# Mutating a minibinder against a DUF6575 protein

The target is a DUF6575 domain-containing protein from a Chloroflexota bacterium.

Target sequence: MLPTVHGLHLPDLPIKNRRLIADLIYFDGALLSYYRDNGRSHYLYYWCDADESYNRWLVVQVGDHTLRRFLARQITLRQLLLRTERTDAYLLDVGSDGQPARILRVELADLPDDYLPADETWYDASLSVFYDHLAARELMSMMQDSLQEAQSKLKLIEQIVSRAPEALQPAYVVS

Starting binder sequence: MTEEEKLSRLLQRILRLSFRGPGSDREIRELFDVVERRIESLARRGRSSESIDYWRSHYDELRRRFRRR

Modelled complex:
């Protein structure tokens, strides 16, 4: 059972001094945002539920390798969200005023299935906006590897760079 | 609050529901009808052609994505 019964306690946000790197799914607003903290950990904010009073975000910490596989279309969005660095995650409720109303620590195994996309949703560069081009290059950095692997990485980098100028909307801080 | 904010949330809801596979297709179709009517209402209320074009382009993109599923 999802812990949606409310104490009005607002614990600390899970990420301090976060820096927005990209909106990996953006459509007149962010649906999936990628942040780094000062310690260079990778965090994803996924808009998993909403009602009239709140927008609910699933916040997970992911590994660098897992994120790169998603961007390379080697794993689905569902796999990205479930293959976290930790077994726990946070549900962040943001009120209609844009302020955090509630944050809950949850186990990923306890999430309702409809909070997660079906295992059919892949990265789509046409929906993504990178705000930090250096971070984009770091994610797609070349390893000492075969020509075939290098060619695949170059193709993906071309896709990301070609989409970066489409950031017509300013980045928003998710609170 | 604003009509534009309501419209934005409807468009984003369509996209999020589309991630769940075809089980939400009836709700998605109903939301497309609501969005279309709201865009027409904004046009009638005199919003700029640039604003209306922005909303129609988002609507059309979601429509294309939904039909490709």
């Amino acid at each position: 059972m999802l812990p949606t019964v409310h104490g009005l306690h607002l614990p600390d946000l899970p990420i301090k001094n976060r820096r927005l790197i990209a909106d990996l799914i953006y459509f007149d607003g962010a649906l999936l945002s990628y942040y780094r903290d000062n310690g260079r950990s990778h965090y994803l904010y996924y808009w998993c539920d909403a009602d009239e009073s709140y927008n609910r975000w699933l916040v997970v910490q992911v590994g660098d390798h897992t994120l790169r596989r998603f961007l390379a279309r080697q794993i689905t969005l569902r796999q990205l969200l479930l293959r976290t660095e930790r077994t726990d995650a946070y549900l962040l409720d943001v009120g209609s005023d844009g302020q955090p109303a509630r944050i809950l620590r949850v186990e990923l195994a306890d999430l309702p299935d409809d909070y997660l996309p079906a295992d059919e949703t892949w990265y789509d560069a046409s929906l993504s906006v990178f705000y930090d081009h250096l971070a984009a290059r770091e994610l797609m950095s070349m390893m000492q590897d075969s020509l075939q692997e290098a060619q695949s990485k170059l193709k993906l980098i071309e896709q990301i760079v070609s989409r970066a100028p489409e950031a017509l909307q300013p980045a928003y801080v998710v609170s | 609050m604003t009509e534009e904010e309501k419209l934005s949330r409807l468009l984003q809801r369509i996209l999020r529901l589309s991630f769940r596979g075809p089980g939400s297709d009836r709700e998605i179709r109903e939301l497309f009808d609501v969005v279309e009517r709201r865009i027409e209402s904004l046009a009638r209320r005199g919003r700029s052609s640039e604003s209306i074009d922005y909303w129609r382009s988002h609507y059309d993109e979601l429509r294309r994505r939904f039909r490709r599923r």

Every structure and every change in binding described here is a computed prediction, not a measurement.

1. In the starting binder, our first parent, Q12 hydrogen-bonds to the backbone of target F27 and D28 and rests against W47, while binder R20 bonds to the backbone of target D114. What is Q12Y+R20K predicted to do to target engagement? Probably weaken it greatly. The variant cannot be placed reliably on the target, so there are no contacts to interpret. Losing the backbone hydrogen bonds is a plausible cause, but either mutation could be responsible.

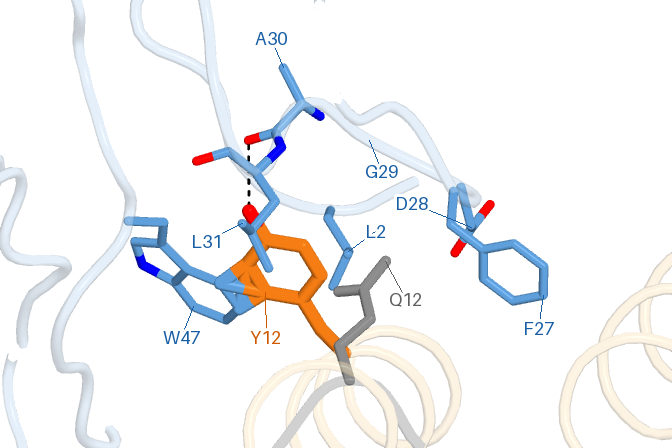
Q12Y beside target F27, D28 and W47, with the old side chain gray, the new one orange and target residues blue. Each close-up shows one of several predicted models, with close polar atoms joined by dashes; the text goes by what most predictions agree on, which may be fewer bonds.

2. Binder R20 lies against target D114 as well as bonding to its backbone. Can R20W alone be regarded as beneficial? No, it is predicted to be highly detrimental. Again, no dependable binding arrangement emerges. A rigid, uncharged indole probably cannot replace the long, flexible arginine beside this acidic residue.

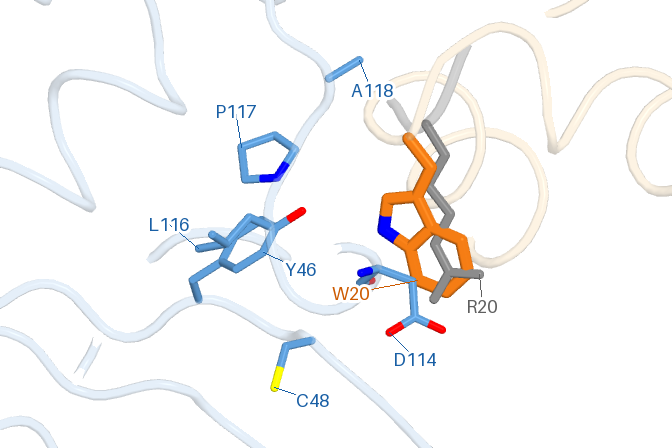
R20W with target D114, L116, P117 and A118.

3. On the binder's third helix, Y54 touches target D28 and hydrogen-bonds to it. Does the Y54L variant hold onto the target as well as the parent? Yes, about as well in the prediction, and the parent stays. Leucine makes no lasting contact, and binder S8 and Q12 also lose their bonds to D28. Binder H58 gains one, however, which may help compensate.

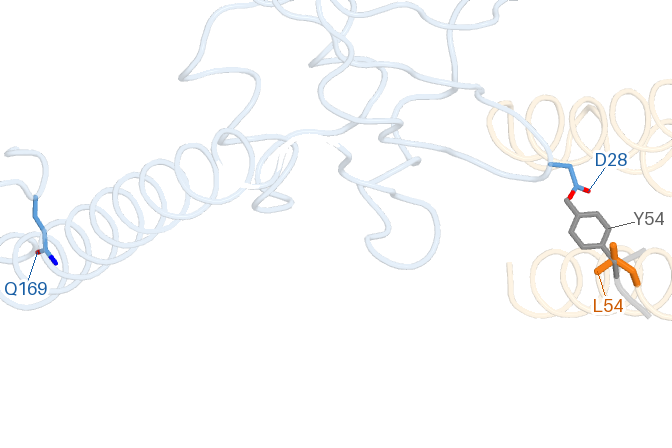
Y54L with target D28 and Q169.

4. Binder Q12 bonds to the target backbone at F27 and D28, and binder Y54 also bonds to D28. Would Q12M+Y54H bind any differently from the parent? Yes, it is predicted to bind far more strongly, and it becomes the new parent. M12 nestles against target D28, G29, A30, L31 and W47, while H54 keeps a hydrogen bond to D28. Elsewhere, binder R9 gains a bond to the backbone of target D51. Flexible, nonpolar methionine plausibly suits the surface around L31 and W47 better than glutamine, though neither mutation is tested alone.

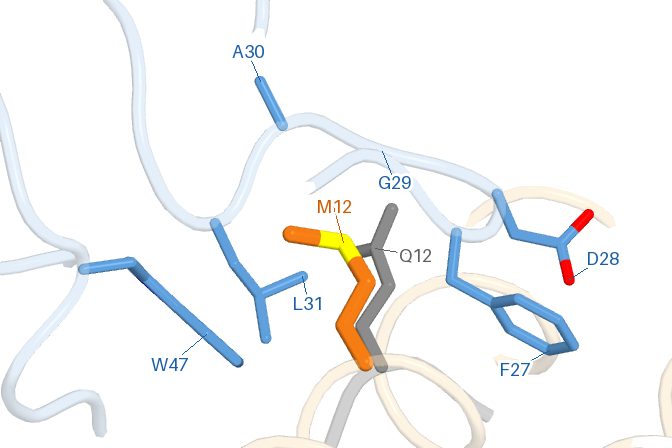
Q12M with target F27 through L31 and W47.

5. Binder R13 only grazes target W47, and binder R68 has no regular partner on the target. Is R13K+R68E harmful or helpful to the complex? Helpful, according to the prediction, so both mutations are carried forward. The contacts do not explain why: K13 still just brushes W47, and E68 stays out of the interface. Reducing the positive charge of an arginine-rich binder is one possible benefit.

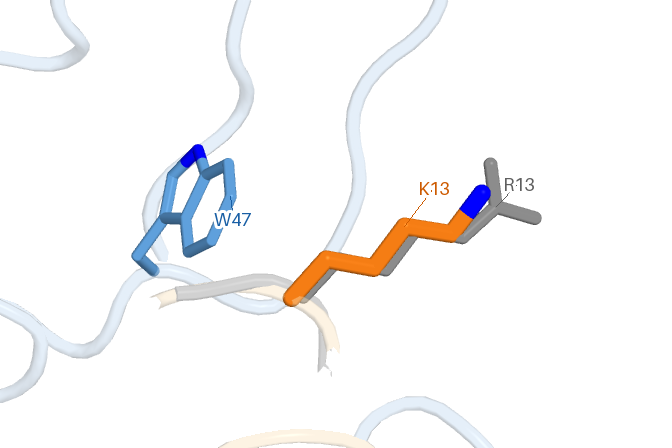
R13K beside target W47.

6. Binder W55 makes only glancing contact with target D28. What consequence should we expect from W55F? Probably stronger engagement, and this variant becomes the parent. F55 itself remains marginal, but its binder neighbors change their contacts with D28: S8 regains a hydrogen bond, H54 settles against it, and H58 loses its bond. The smaller ring may act indirectly, giving these residues room to fit around the aspartate.

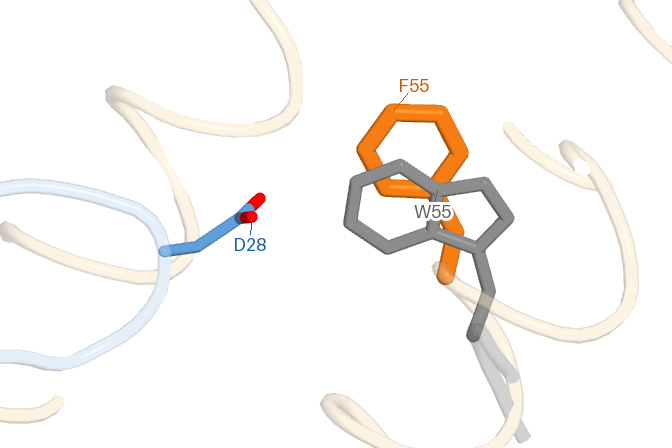
W55F beside target D28.

7. Binder L15 sits against target F27 and L31, and binder L62 also meets F27. Can L15Y+L62A be considered beneficial for engagement? No, it is predicted to be severely detrimental. Both new side chains reach the same target residues as before, so the trouble may lie in the quality of the fit. Tyrosine brings bulk and a hydroxyl into a greasy patch, while alanine offers less surface to cover it.

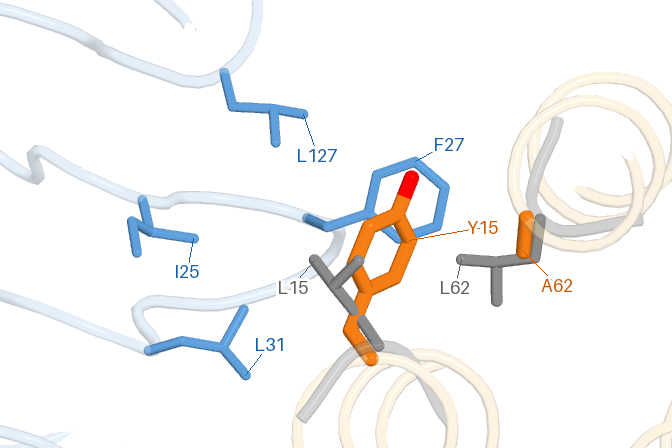
L15Y+L62A with target I25, F27, L31 and L127.

8. F32, on the binder's second helix, has no persistent target contact, whereas binder H58 leans on target F27 and D28. Does F32L+H58N hold on as well as the parent? Yes, predicted binding is about the same, and neither mutation is kept. N58 still touches F27 and adds a hydrogen bond to D28, while L32 remains uninvolved. A small amide seems an adequate substitute for histidine here.

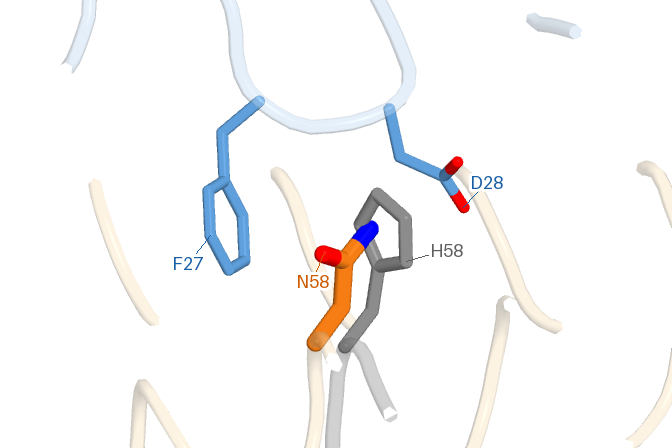
H58N with target F27 and D28.

9. Binder L15 and E61 both contact target F27, with L15 also reaching target L31. Would L15F+E61R change how the binder binds? Yes, it is expected to bind much more weakly. F15 extends its reach to target I25 and L127, and R61 stays on F27, but binder S8 loses target D28 and binder M12 loses target L31. The larger ring may displace its neighbors, or the charge reversal at 61 may be costly. Touching more residues does not guarantee a better fit.

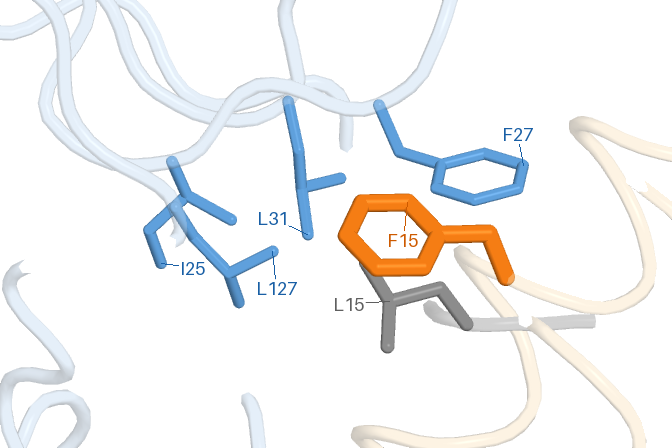
L15F with target I25, F27, L31 and L127.

10. Binder F19 lies among target I25, L77, P117 and T121, and its backbone hydrogen-bonds to that of target A118. Is F19L harmful or helpful to the complex? Harmful, by the prediction. Leucine preserves the backbone bond and the T121 contact but gives up I25, L77 and P117. This single mutation suggests that being hydrophobic is not enough, and that the site needs the reach of the aromatic ring.

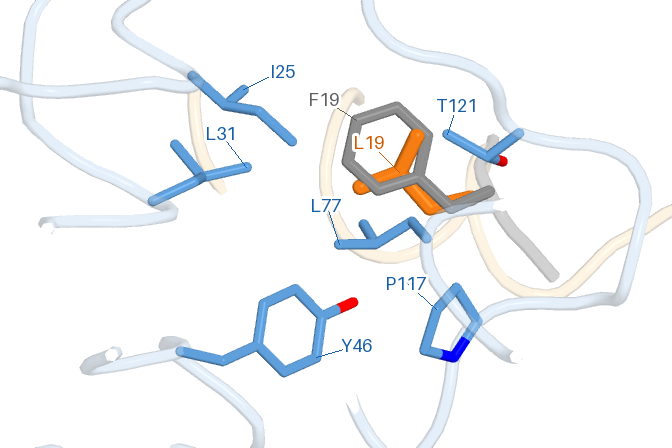
F19L with target I25, L77, P117 and T121.

11. Binder E5 skims target M1 and L2, and binder E61 rests on target F27. What is the likely effect of E5D+E61D on engagement? Probably no real change, so the parent is retained. D5 now lies against L2, and D61 still meets F27. Both mutations shorten the side chain while preserving its negative charge, which may be why they are tolerated.

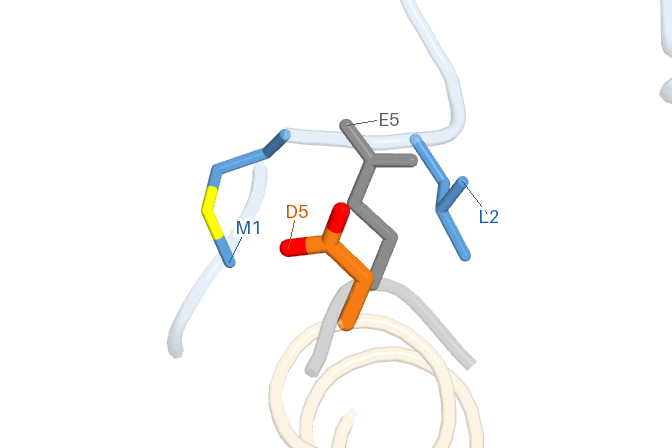
E5D with target M1 and L2.

12. Binder R65 forms a salt bridge with target D124, hydrogen-bonds to S126 and lies along L127, while binder R64 has no consistent target contact. Can R64Q+R65L be regarded as beneficial? No, it is detrimental to predicted binding. Neither new residue holds a contact with the target. The loss of R65 is the likelier cause, since leucine supplies neither its charge nor its side-chain hydrogen bonds.

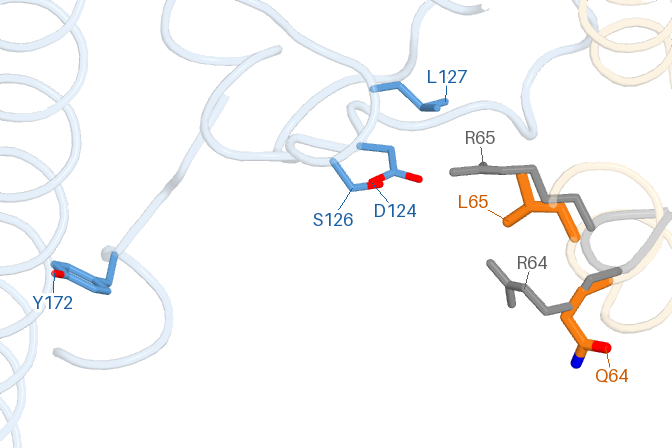
R64Q+R65L with target D124, S126 and L127.

13. R65Y+R69Q replaces that same partner of target D124, S126 and L127, along with the binder's last residue, which has no settled target contact. Does this variant hold on as well as the parent? No, it is predicted to hold on far less well. Neither Y65 nor Q69 engages the target consistently. Tyrosine can donate a hydrogen bond but cannot supply a positive charge, which again points to the arginine at 65, although R69Q may contribute.

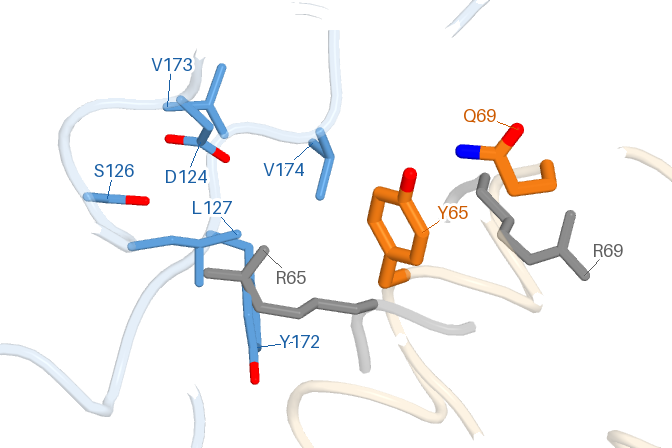
R65Y+R69Q with target D124, S126, L127 and Y172 through V174.

14. Binder R16 stretches across target W47, C48 and D49, while binder E61 touches target F27. Would R16N+E61N bind any differently from the parent? Yes, far more weakly in the prediction. N16 finds a hydrogen bond to target Y46 but abandons the arginine's contacts, whereas N61 stays on F27. Asparagine is probably too short to cover the surface that R16 spans, though the lost charge at 61 could also matter.

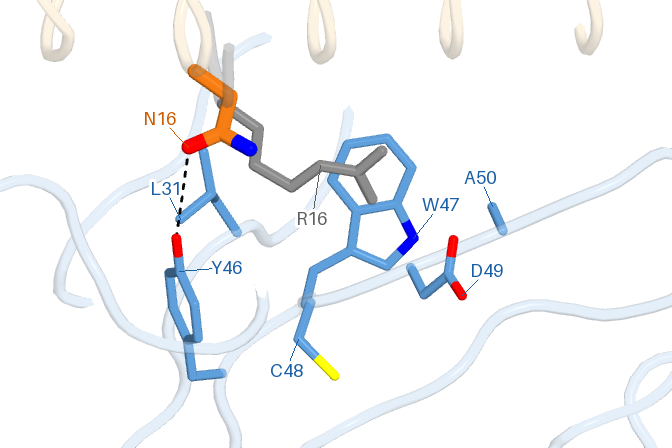
R16N with target Y46, W47, C48 and D49.

15. The parent still carries H58, set against target F27 and D28. Is H58N on its own harmful or helpful? Neither: it is predicted to be roughly neutral, and histidine stays. As in variant 8, asparagine keeps the F27 contact and bonds to D28. The agreement suggests that F32L was not masking a substantial effect there.

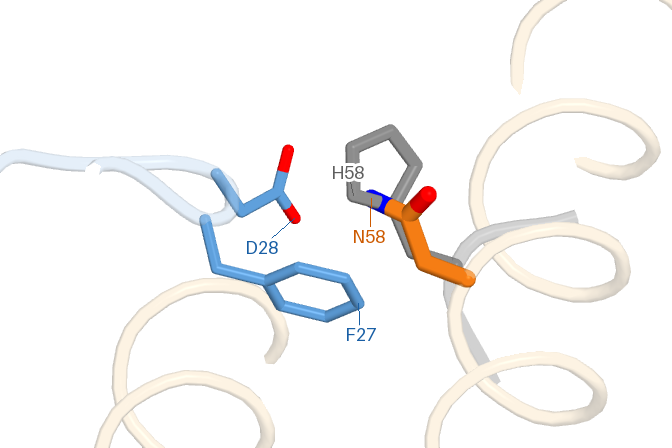
H58N beside target F27 and D28.

16. I52, on the binder's third helix, makes no sustained contact with the target. What should I52V do to engagement? Probably next to nothing, and it is not adopted. Valine is equally uninvolved, so trimming one carbon here appears to leave the binding surface undisturbed.

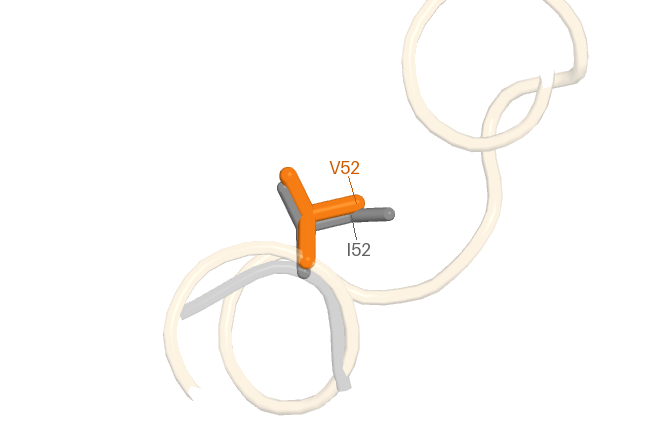
I52V, with no target residue near enough to draw.

17. Binder E5 lightly brushes target M1 and L2, and binder L11 does the same to target F27 and D28. Can E5I+L11F be counted as beneficial? No, it is predicted to be detrimental. I5 now rests on M1 and F11 on F27 and D28, while binder H54 loses its close packing with D28. The new ring may crowd that region, or removing a helix-friendly surface glutamate may hurt. The contacts do not settle which.

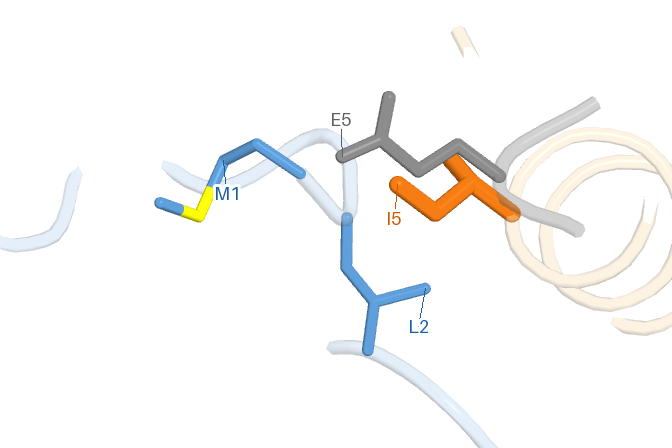
E5I with target M1 and L2.

18. Binder S8 hydrogen-bonds to target D28, and binder L15 covers target F27 and L31. Does S8N+L15I keep as good a hold as the parent? No, its predicted hold is much poorer. N8 leaves D28 for target L2, while I15 keeps the leucine's partners. The lost serine bond may matter, as may isoleucine's branching near the backbone, which changes how it fits on a helix.

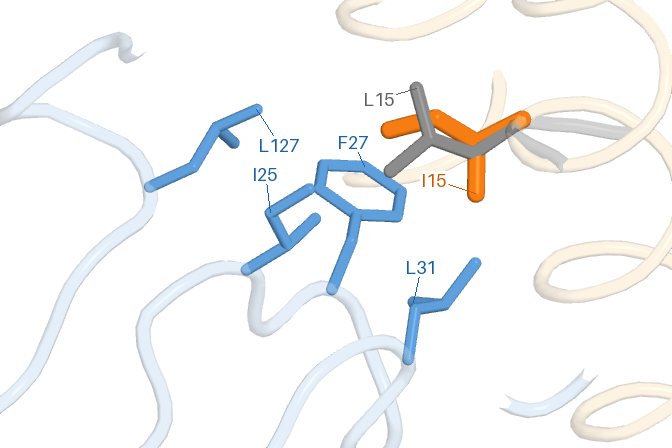
L15I with target I25, F27, L31 and L127.

The best design overall is variant 6. It carries Q12M+R13K+Y54H+W55F+R68E and is predicted to bind far better than the starting binder.

Final binder sequence: MTEEEKLSRLLMKILRLSFRGPGSDREIRELFDVVERRIESLARRGRSSESIDHFRSHYDELRRRFRER

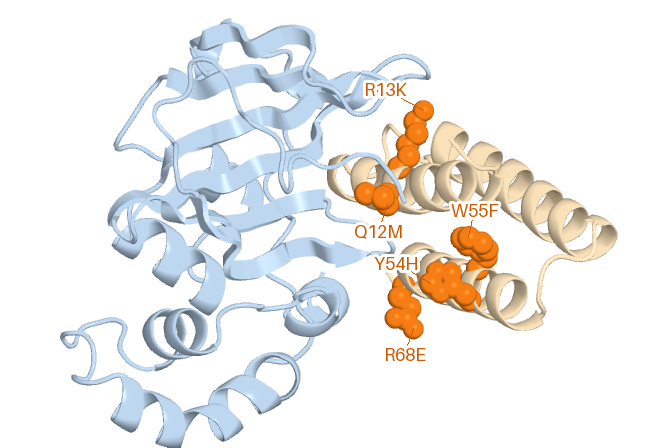
The final complex, with the target pale blue, the binder pale orange and side chains that differ from the start as orange spheres.

So what does this target want from a binder? The predictions favor a well-fitted nonpolar face on the first helix: methionine at 12 against target D28 through L31 and W47, leucine at 15 on target F27 and L31, and phenylalanine at 19 among target I25, L77 and P117. From the third helix, binder H58, E61 and L62 also surround F27.

Around that face, they favor arginines at binder 16 for target W47 through D49, at 20 for target D114, and at 65 for target D124, S126 and L127. Binder R9 adds bonds to the target backbone. Target D28 is best served by hydrogen-bond donors, here binder S8 and H54, with phenylalanine preferred to tryptophan at neighboring position 55. Asparagine at 58, aspartates at 5 and 61, and valine at 52 are tolerated.

The predictions argue against shrinking binder F19 to leucine or putting tryptophan at 20. They also discourage replacing binder L15, R16 or R65, or adding bulk at 11, although that evidence comes from paired mutations. Extra contacts are no reason in themselves to choose a larger side chain, especially when its neighbors lose theirs.